The target, an archaeal cysteine-rich domain-containing protein: MDEEPDYDGSVSVIHPLEVIEAKLQEIKAAVKKPLGKKYAAYYGCLLLRPKEIAIDEYENPSIMERLIEALGGSVVNFPLKNECCGSYNVASNKEAVVDANYRIITNARRNGADAIVTSCPLCHFNLKEMQKEVKKVHPEFAGLPVYYFSELMVEAFGIEMEG

The starting nanobody: QVKLEESGGGSVQTGGSLRLTCAASGRTSGIELEGWFRQAPGKEREFVSGIILLNGRTGYADSVKGRFTISRDNAKNTVDLQMNSLKPEDTAIYYCAAFTLSDGSYGEDAGLYWGQGTQVTVSS

Structure prediction before any mutation:
């Protein structure tokens, strides 16, 4: 039994946003090269989210946007941030995956993003790799760089990644 | 909820080597980035080297490239910094750091965690 709280009729309230913001201040303090660009934070659908993001609400998560801002970046309005990228449909319908990636990336770009940031390894791989297939179907497709959030942290801390 | 403990610091002459180890304990499954910062007297803390757990990619500050190597042992939850060809300018307190967006209870685990620091002194 890890703890036995004593209830005395009073409650110490620590809002989740206050806890998150305090921890983000330490990240801000570590920043050497503020990112300076506009990002679309992409969460994908619930089935693909890492459990490490569980502190956010499923339908309107905000932790990556707050991280991006702590690193000196700006976040754009991204209506499709919870749209499934279709990676789980690879065996059944490649055209549906291409269409989903086209819609997601085009939406981010139209809302002013310079790049998409993900916290899901499968989404990261799928959004990054499917763009060449999207271009074949939609020649006008411009695309966007796709980063995993930890890659941005390292760059903001002032070093370039190798390998 | 994440605890980091450094070891391996000490004193060495110019050109020598040291190996720092950072052991992580507690709720470590959500760690996404680990690395080393250092702080010399009167200077700001600077990021020295990091490793991204997703793909194993590593990075180094220009001042240590070619001399320092970061590595991770996933089974032991340790991150090592092998420091070769040490210079007096490398003298600093070295801090292990880990970042997590942990799936811990109610989100209180998320953030950047620090060890207590280990002194590295490089004499002329």
């Amino acid at each position: 039994m890890d703890e036995e709280p004593d209830y005395d009729g009073s409650v110490s309230v620590i809002h989740p946003l206050e806890v998150i913001e305090a921890k983000l201040q330490e990240i801000k303090a570590a920043v050497k090269k503020p990112l300076g660009k506009k990002y679309a934070a992409y969460y994908g659908c619930l089935l693909l989210r890492p459990k490490e993001i569980a502190i956010d609400e499923y339908e309107n998560p905000s932790i990556m946007e707050r991280l991006i801002e702590a690193l000196g970046g700006s976040v754009v309005n991204f209506p499709l941030k919870n749209e499934c990228c279709g990676s789980y449909n690879v065996a059944s319908n490649k055209e549906a995956v291409v269409d989903a990636n086209y819609r997601i990336i085009t939406n981010a770009r139209r809302n002013g993003a310079d790049a998409i940031v993900t916290s899901c390894p499968l989404c990261h791989f799928n959004l990054k790799e499917m763009q060449k297939e999207v271009k074949k179907v939609h020649p006008e497709f411009a695309g966007l760089p796709v980063y995993y959030f930890s890659e941005l942290m390292v760059e903001a801390f002032g070093i370039e990644m190798e390998g | 909820q994440v605890k980091l403990e450094e070891s391996g610091g000490g004193s060495v002459q110019t050109g020598g080597s040291l190996r720092l180890t950072c052991a992580a304990s507690g709720r470590t499954s959500g760690i996404e980035l680990e690395g080393w910062f250092r702080q010399a007297p009167g200077k700001e803390r600077e990021f020295v080297s990091g490793i991204i757990l997703l793909n194993g990619r590593t990075g180094y500050a220009d001042s240590v490239k070619g001399r320092f190597t970061i590595s991770r042992d996933n089974a032991k939850n340790t991150v090592d910094l092998q420091m070769n060809s040490l210079k007096p300018e490398d003298t600093a307190i070295y801090y292990c750091a880990a970042f997590t967006l942990s799936d811990g209870s109610y989100g209180e685990d998320a953030g950047l965690y620090w060890g207590q620091g280990t002194q590295v002194t490089v004499s002329s």

The site was largely helical. The target offered a hydrophobic face that included Ile27, Ile63, Phe149, Met153 and Phe157, bordered by charged residues such as Lys23, Glu151 and Glu162. All structures and outcomes here were computed, and none came from a binding measurement. Numbering runs sequentially along each chain, with no antibody scheme. Each candidate was built from and compared with the best design so far, the parent. Substituted residues always belong to the nanobody, and the partners they touch to the target.

We began with Leu33→Asn + Gly107→Ser. Leu33, in CDR1, lay against the target's Met153, Val154 and Phe157, while Gly107, in CDR3, grazed Lys23. The modelled interaction got much weaker, and the nanobody could not be placed reliably. A polar amide probably suited that oily patch poorly, though the two substitutions were not separated.

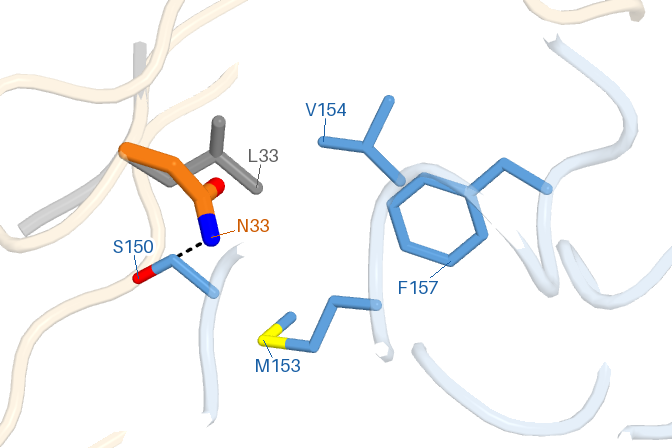
Leu33→Asn beside target Met153, Val154 and Phe157, with the old side chain gray, the new one orange and target residues blue. Here and below, any dashes link polar atoms that lie close in one sampled model; the description keeps to bonds found in a majority of the models.

Next came Arg57→Asn + Gly107→Asp. Gly107 had only its light touch on Lys23, but Arg57, in CDR2, formed a salt bridge with Glu151 and contacted the target's tail from Met161 to Gly163. Predicted binding hardly changed, and the parent stayed. Asn57 rested on Gly163 and Asp107 brushed Ile20, suggesting that the salt bridge was dispensable.

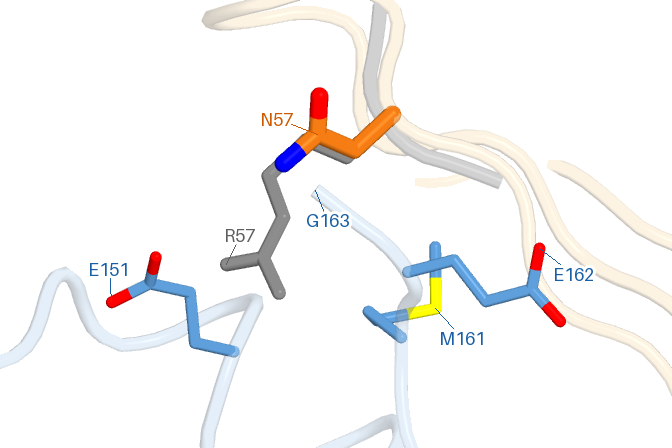
Arg57→Asn near target Glu151, Met161, Glu162 and Gly163.

Leu33→Met + Leu54→Met changed the leucine on Met153, Val154 and Phe157, and a CDR2 leucine on Pro121 and Tyr148. This candidate was expected to be a weaker binder. Met54 kept its partners, but Met33 lost Met153, and the nanobody's Tyr60 left target Glu162. Leucine's branched shape may have fitted better than a flexible methionine.

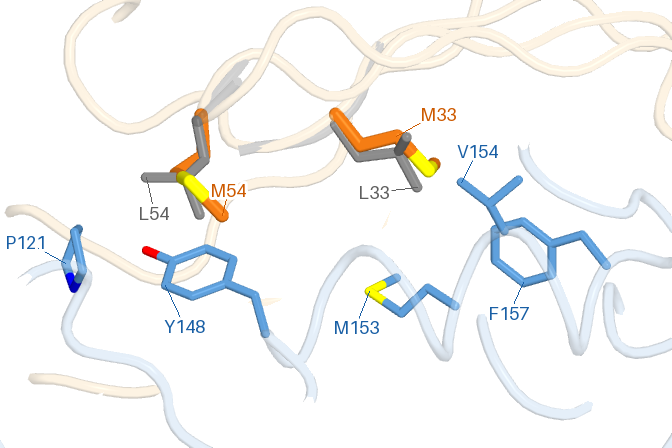
Leu33→Met + Leu54→Met with target Pro121, Tyr148, Met153, Val154 and Phe157.

Ser102→Gln + Ala110→Val altered CDR3, where Ser102 skimmed Lys51 and the Ala110 backbone hydrogen-bonded to Lys23. The result was a predicted gain, and this became the parent. Val110 kept the bond and added packing against Lys23, Leu24 and Ile63, while Gln102 only grazed Ile63. The pose shifted, bringing the nanobody's Asp103 to target Tyr43 and Ser119, and its Glu108 to Pro61. Extra nonpolar contact plausibly helped, but the credit belonged to the pair.

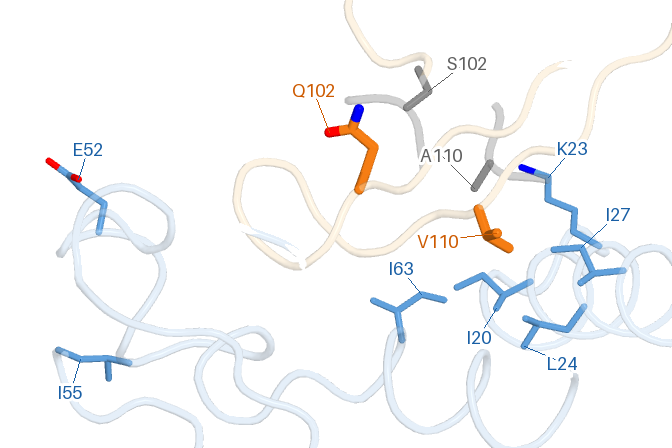
Ser102→Gln + Ala110→Val among target Lys23, Leu24, Ile27 and Ile63.

On that parent came Ile52→Pro + Gly104→Ser. Ile52, in CDR2, touched Ser150, Glu151, Val154 and Met161, and Gly104, in CDR3, just reached Tyr58. The predicted loss was large. Pro52 retained only Met161, Ser104 found no lasting partner, and the nanobody's Asp103 lost its new contacts. Proline covered less surface and may have strained the backbone.

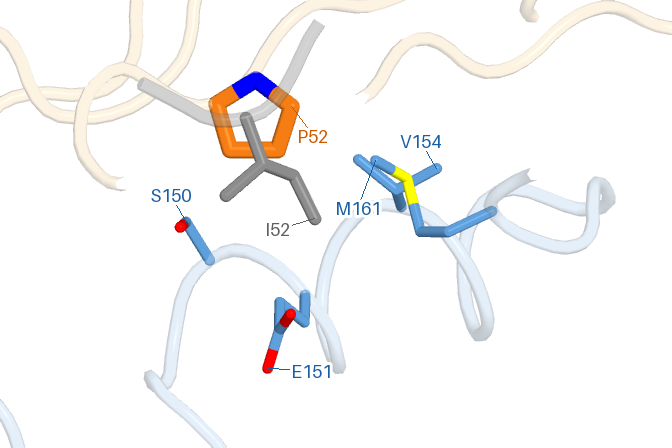
Ile52→Pro beside target Ser150, Glu151, Val154 and Met161.

In Glu32→Asn + Phe99→Trp, the CDR1 glutamate had hydrogen-bonded to Tyr148 and leaned on Phe149, while the CDR3 phenylalanine had nestled among Ile27, Leu67, Phe149 and Met153. The pair was predicted to weaken binding sharply. No dependable pose emerged, so I can only suggest that tryptophan crowded the pocket or that the glutamate was missed.

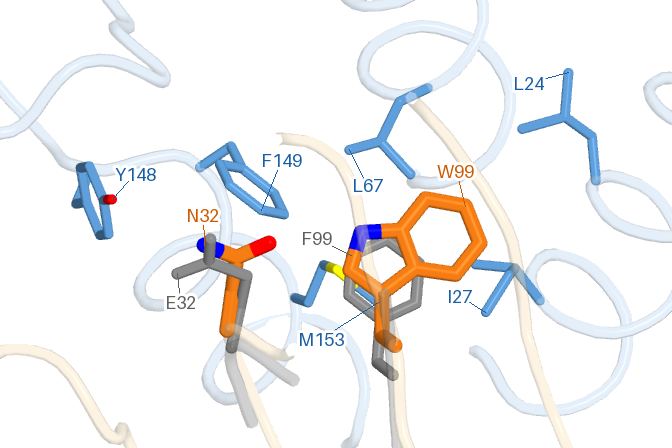
Glu32→Asn + Phe99→Trp with target Ile27, Leu67, Tyr148, Phe149 and Met153.

Ile52→Leu + Leu54→Tyr replaced the isoleucine on Ser150, Glu151, Val154 and Met161, and the leucine on Pro121 and Tyr148. The modelled interaction got stronger, and both substitutions were carried forward. Leu52 held Ser150 and Met161, while Tyr54 lay against His124, Tyr148 and Glu151 and hydrogen-bonded to that glutamate. A ring bearing a hydroxyl seemed suited to this partly aromatic, partly polar edge, although Leu52 may have contributed.

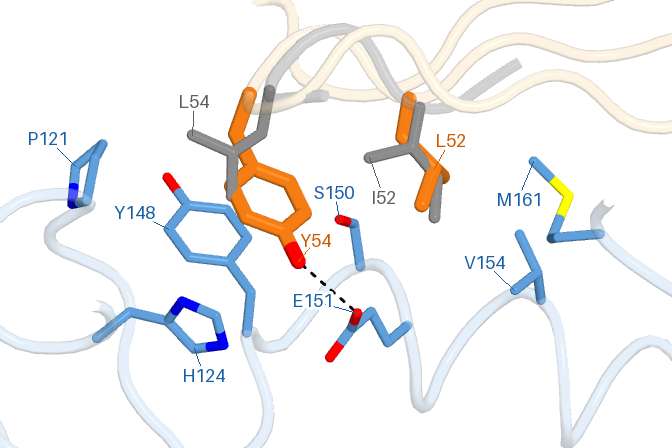
Ile52→Leu + Leu54→Tyr near target His124, Tyr148, Ser150, Glu151 and Met161.

Arg57→Tyr + Thr58→Arg removed the arginine paired with Glu151 and changed its neighbor, whose backbone bonded to that of Glu162. Predicted binding stayed level, so neither was kept. Tyr57 merely skimmed Met161 and Glu162, again suggesting an optional salt bridge. Arg58 preserved the backbone bond, which needs no particular side chain.

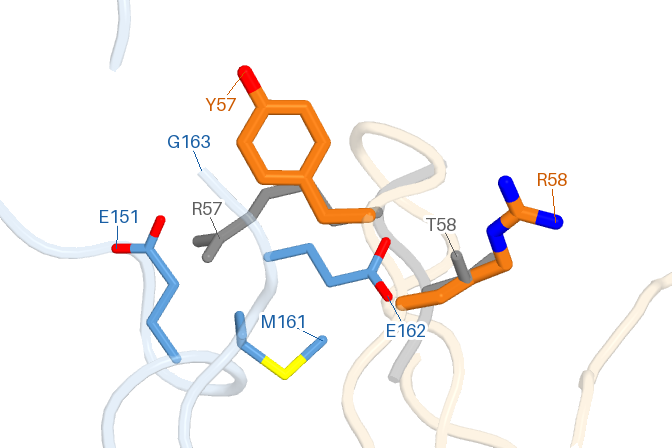
Arg57→Tyr + Thr58→Arg alongside target Glu151, Met161, Glu162 and Gly163.

In CDR3, Val110→Pro + Leu112→Val exchanged a valine now touching Ile20 and Ile63 and a leucine touching Ile27. A predicted loss followed. Pro110 met Ile20 and Ile55, and Val112 met Glu26 and Ile27, but the nanobody's Phe99 traded target Leu67 and Phe149 for Phe157. Reshaping the loop may have unseated that ring.

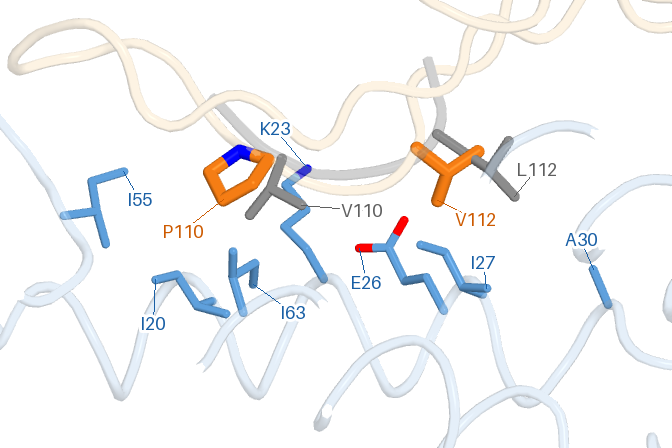
Val110→Pro + Leu112→Val with target Ile20, Glu26, Ile27, Ile55 and Ile63.

Phe99→Tyr + Gly104→Tyr involved the ring among Ile27, Leu67, Phe149 and Met153, and a glycine now brushing Glu52 and Ile53. This candidate was expected to be a far weaker binder, and its placement was uncertain. Burying a hydroxyl among nonpolar residues could have been costly, as could losing glycine's flexibility.

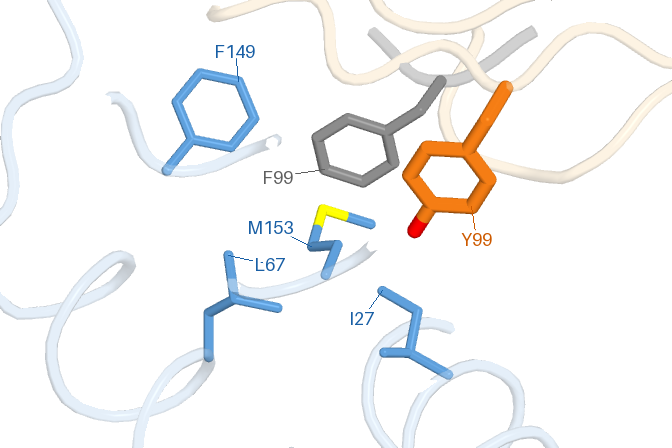
Phe99→Tyr among target Ile27, Leu67, Phe149 and Met153.

Then came Leu52→Pro + Asp109→Glu. Leu52 rested on Ser150 and Met161, and Asp109, in CDR3, lightly touched Lys23 and Ile55. The modelled interaction got far weaker. Pro52 again held only Met161, Glu109 grazed Ile20 and Ile63, and the nanobody's Val110 lost target Ile20. Proline, shared with an earlier large predicted loss, was the likelier cause.

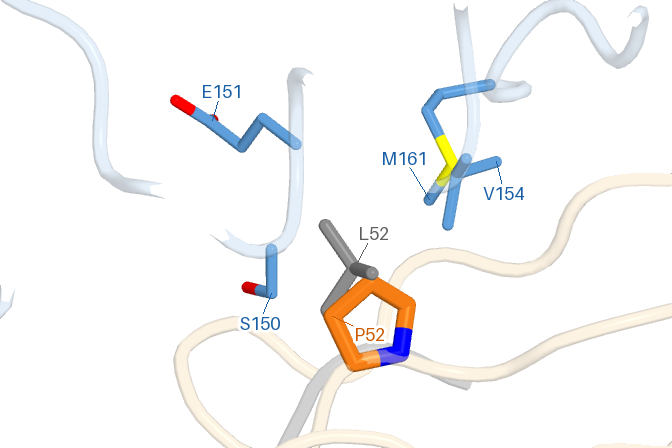
Leu52→Pro facing target Ser150, Glu151, Val154 and Met161.

Leu52→Phe + Gly59→Asp enlarged the residue on Ser150 and Met161, along with a CDR2 glycine skirting Glu160, Met161 and Glu162. It brought a large predicted loss, with no trustworthy pose to inspect. The ring may have been too bulky, or the aspartate repelled by the target's acidic tail.

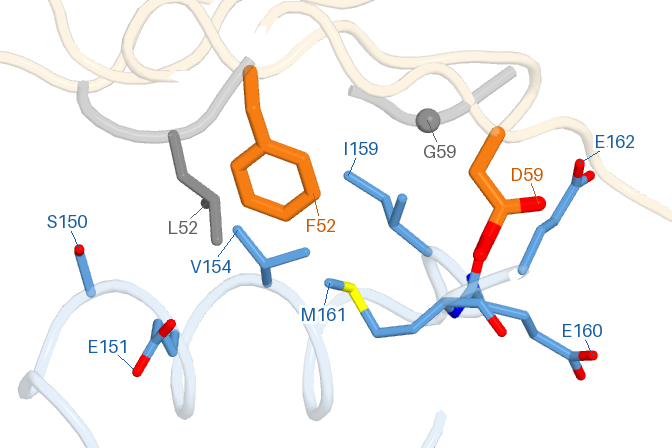
Leu52→Phe + Gly59→Asp near target Ser150, Glu160, Met161 and Glu162.

With Leu52→Ser + Tyr54→Asp, the same leucine changed together with the tyrosine on His124, Tyr148 and Glu151. These substitutions were predicted to weaken binding greatly, and the complex had no clear arrangement. Both removed nonpolar surface, and the aspartate probably put negative charge near target Glu151.

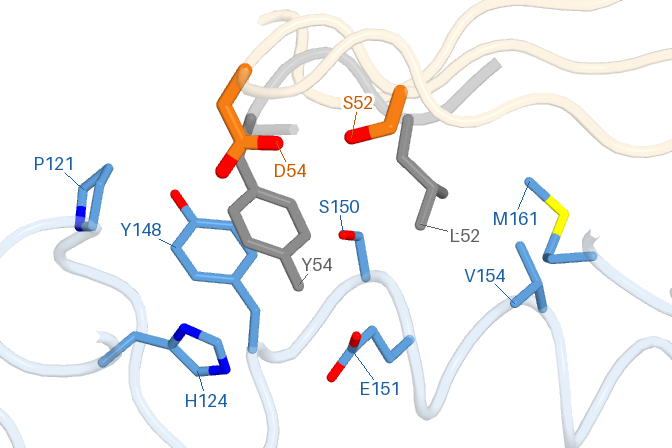
Leu52→Ser + Tyr54→Asp laid onto the parent's pose, with target His124, Tyr148, Ser150, Glu151 and Met161.

Tyr54→Asp + Gln102→Glu replaced that tyrosine, hydrogen-bonded to Glu151, and a glutamine with no stable partner. Again the modelled interaction got much weaker. Asp54 scarcely reached Tyr148, and Glu102 remained unengaged. Losing the ring's packing and hydrogen bond was the simplest explanation, perhaps compounded by added negative charge.

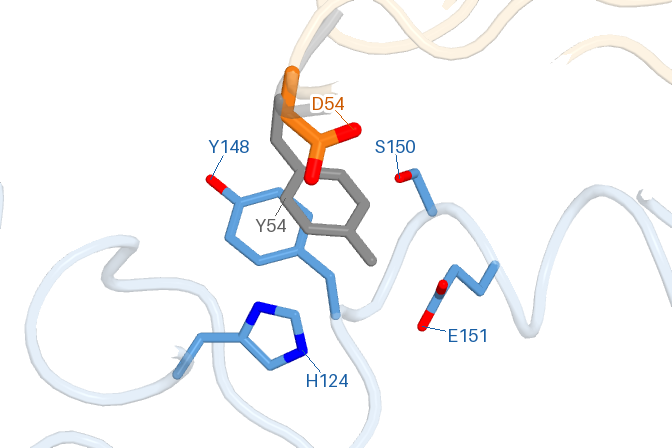
Tyr54→Asp beside target His124, Tyr148, Ser150 and Glu151.

Gly59→Met + Leu101→Ile changed the glycine near the target's tail and a CDR3 leucine on Ile63 and Phe149. The candidate was expected to be a weaker binder. Yet Met59 gained Val154, Ile159 and Met161, Ile101 kept its partners, and the nanobody's Lys65 formed a salt bridge with target Glu162. The contacts did not explain this outcome.

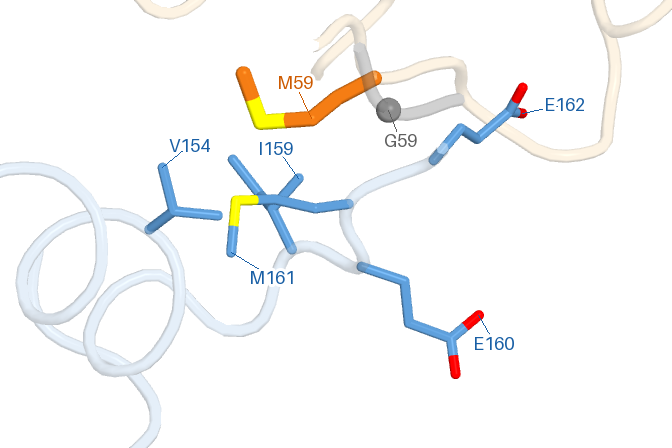
Gly59→Met with target Val154, Ile159 and Met161.

Leu101→Phe + Val110→Ser altered neighbors of target Ile63, the leucine also touching Phe149 and the valine Ile20. Predicted binding was about the same, and the parent remained. Phe101 added Met64 and Ser119, while Ser110 made only glancing contacts. Packing gained at one position may have offset packing lost at the other.

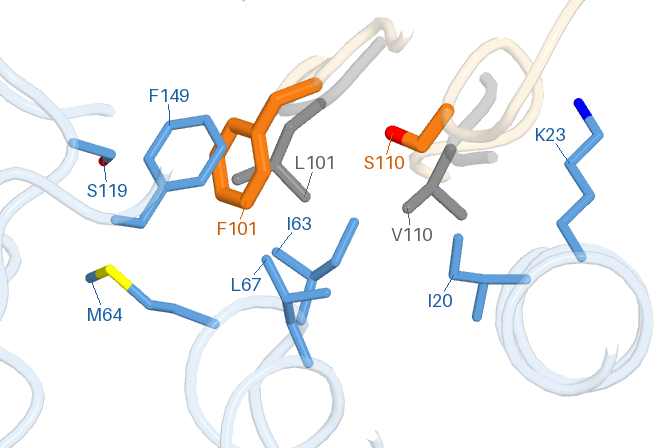
Leu101→Phe + Val110→Ser among target Ile20, Ile63, Met64, Ser119 and Phe149.

In Asn55→Tyr + Leu101→Met, the CDR2 asparagine had just reached Glu151, and the leucine had bridged Ile63 and Phe149. There was a large predicted loss. Met101 kept those partners, and Tyr55 lay on Tyr148 and hydrogen-bonded to His124 and Glu151. However, the pose moved, and the nanobody's Tyr54 and Arg57 lost their bonds to target Glu151 and Glu162, respectively. The new tyrosine may have displaced its neighbor.

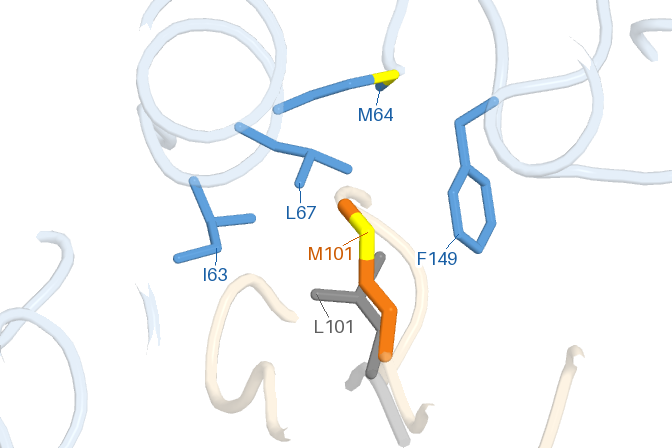
Leu101→Met beside target Ile63, Met64, Leu67 and Phe149.

Asp103→Ile changed a CDR3 residue that had no consistent contact in this parent. It was predicted to strengthen binding and was kept. Ile103 settled against Tyr43, Ile63 and Met64, and in the shifted pose the nanobody's Glu108 reached target Pro61 and the Ser62 backbone. Here one substitution earned the credit, probably because a nonpolar side chain covered a patch ill suited to a carboxylate.

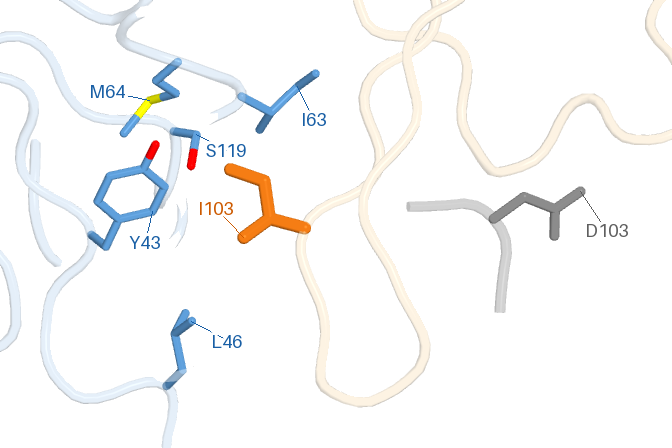
Asp103→Ile with target Tyr43, Ile63 and Met64, the earlier nanobody laid onto the new pose.

That candidate was the best overall and was expected to be a much stronger binder than the start. It carried Ile52→Leu + Leu54→Tyr + Ser102→Gln + Asp103→Ile + Ala110→Val.

Its sequence: QVKLEESGGGSVQTGGSLRLTCAASGRTSGIELEGWFRQAPGKEREFVSGILLYNGRTGYADSVKGRFTISRDNAKNTVDLQMNSLKPEDTAIYYCAAFTLQIGSYGEDVGLYWGQGTQVTVSS

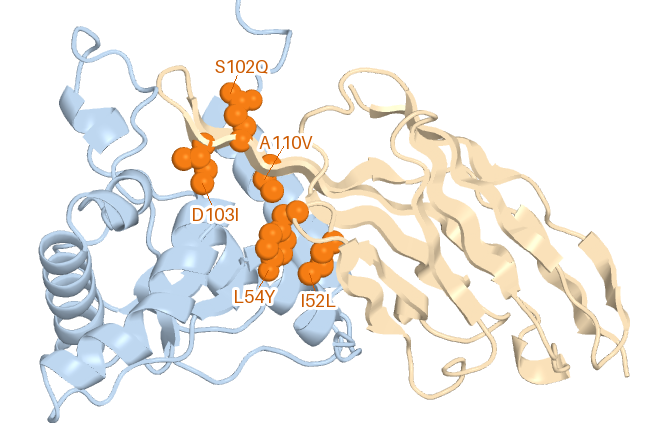
The final complex, target pale blue and nanobody pale orange, with side chains that differ from the start as orange spheres.

So what did this target want? The predictions favored closely fitted nonpolar side chains on its hydrophobic face: the nanobody's Leu33 on target Met153, Val154 and Phe157, its Phe99 among Ile27, Leu67 and Phe149, and its Leu101, Ile103 and Val110 around target Ile63. Framework Phe37 and Phe47 also covered this face but were never varied. In CDR2, the predictions favored leucine or isoleucine at 52, and a tyrosine at 54 that could both pack and hydrogen-bond to target Glu151. The nanobody's Arg57 appeared replaceable.

They disfavored candidates with asparagine or methionine at nanobody position 33, proline, phenylalanine or serine at 52, aspartate at 54, larger rings at 99, proline at 110, tyrosine at 55, or aspartate or methionine at 59. Those warnings all came from paired substitutions, so individual blame remained uncertain. The cleanest lesson was at 103, where the predictions favored an isoleucine on the target's hydrophobic surface over an idle charge.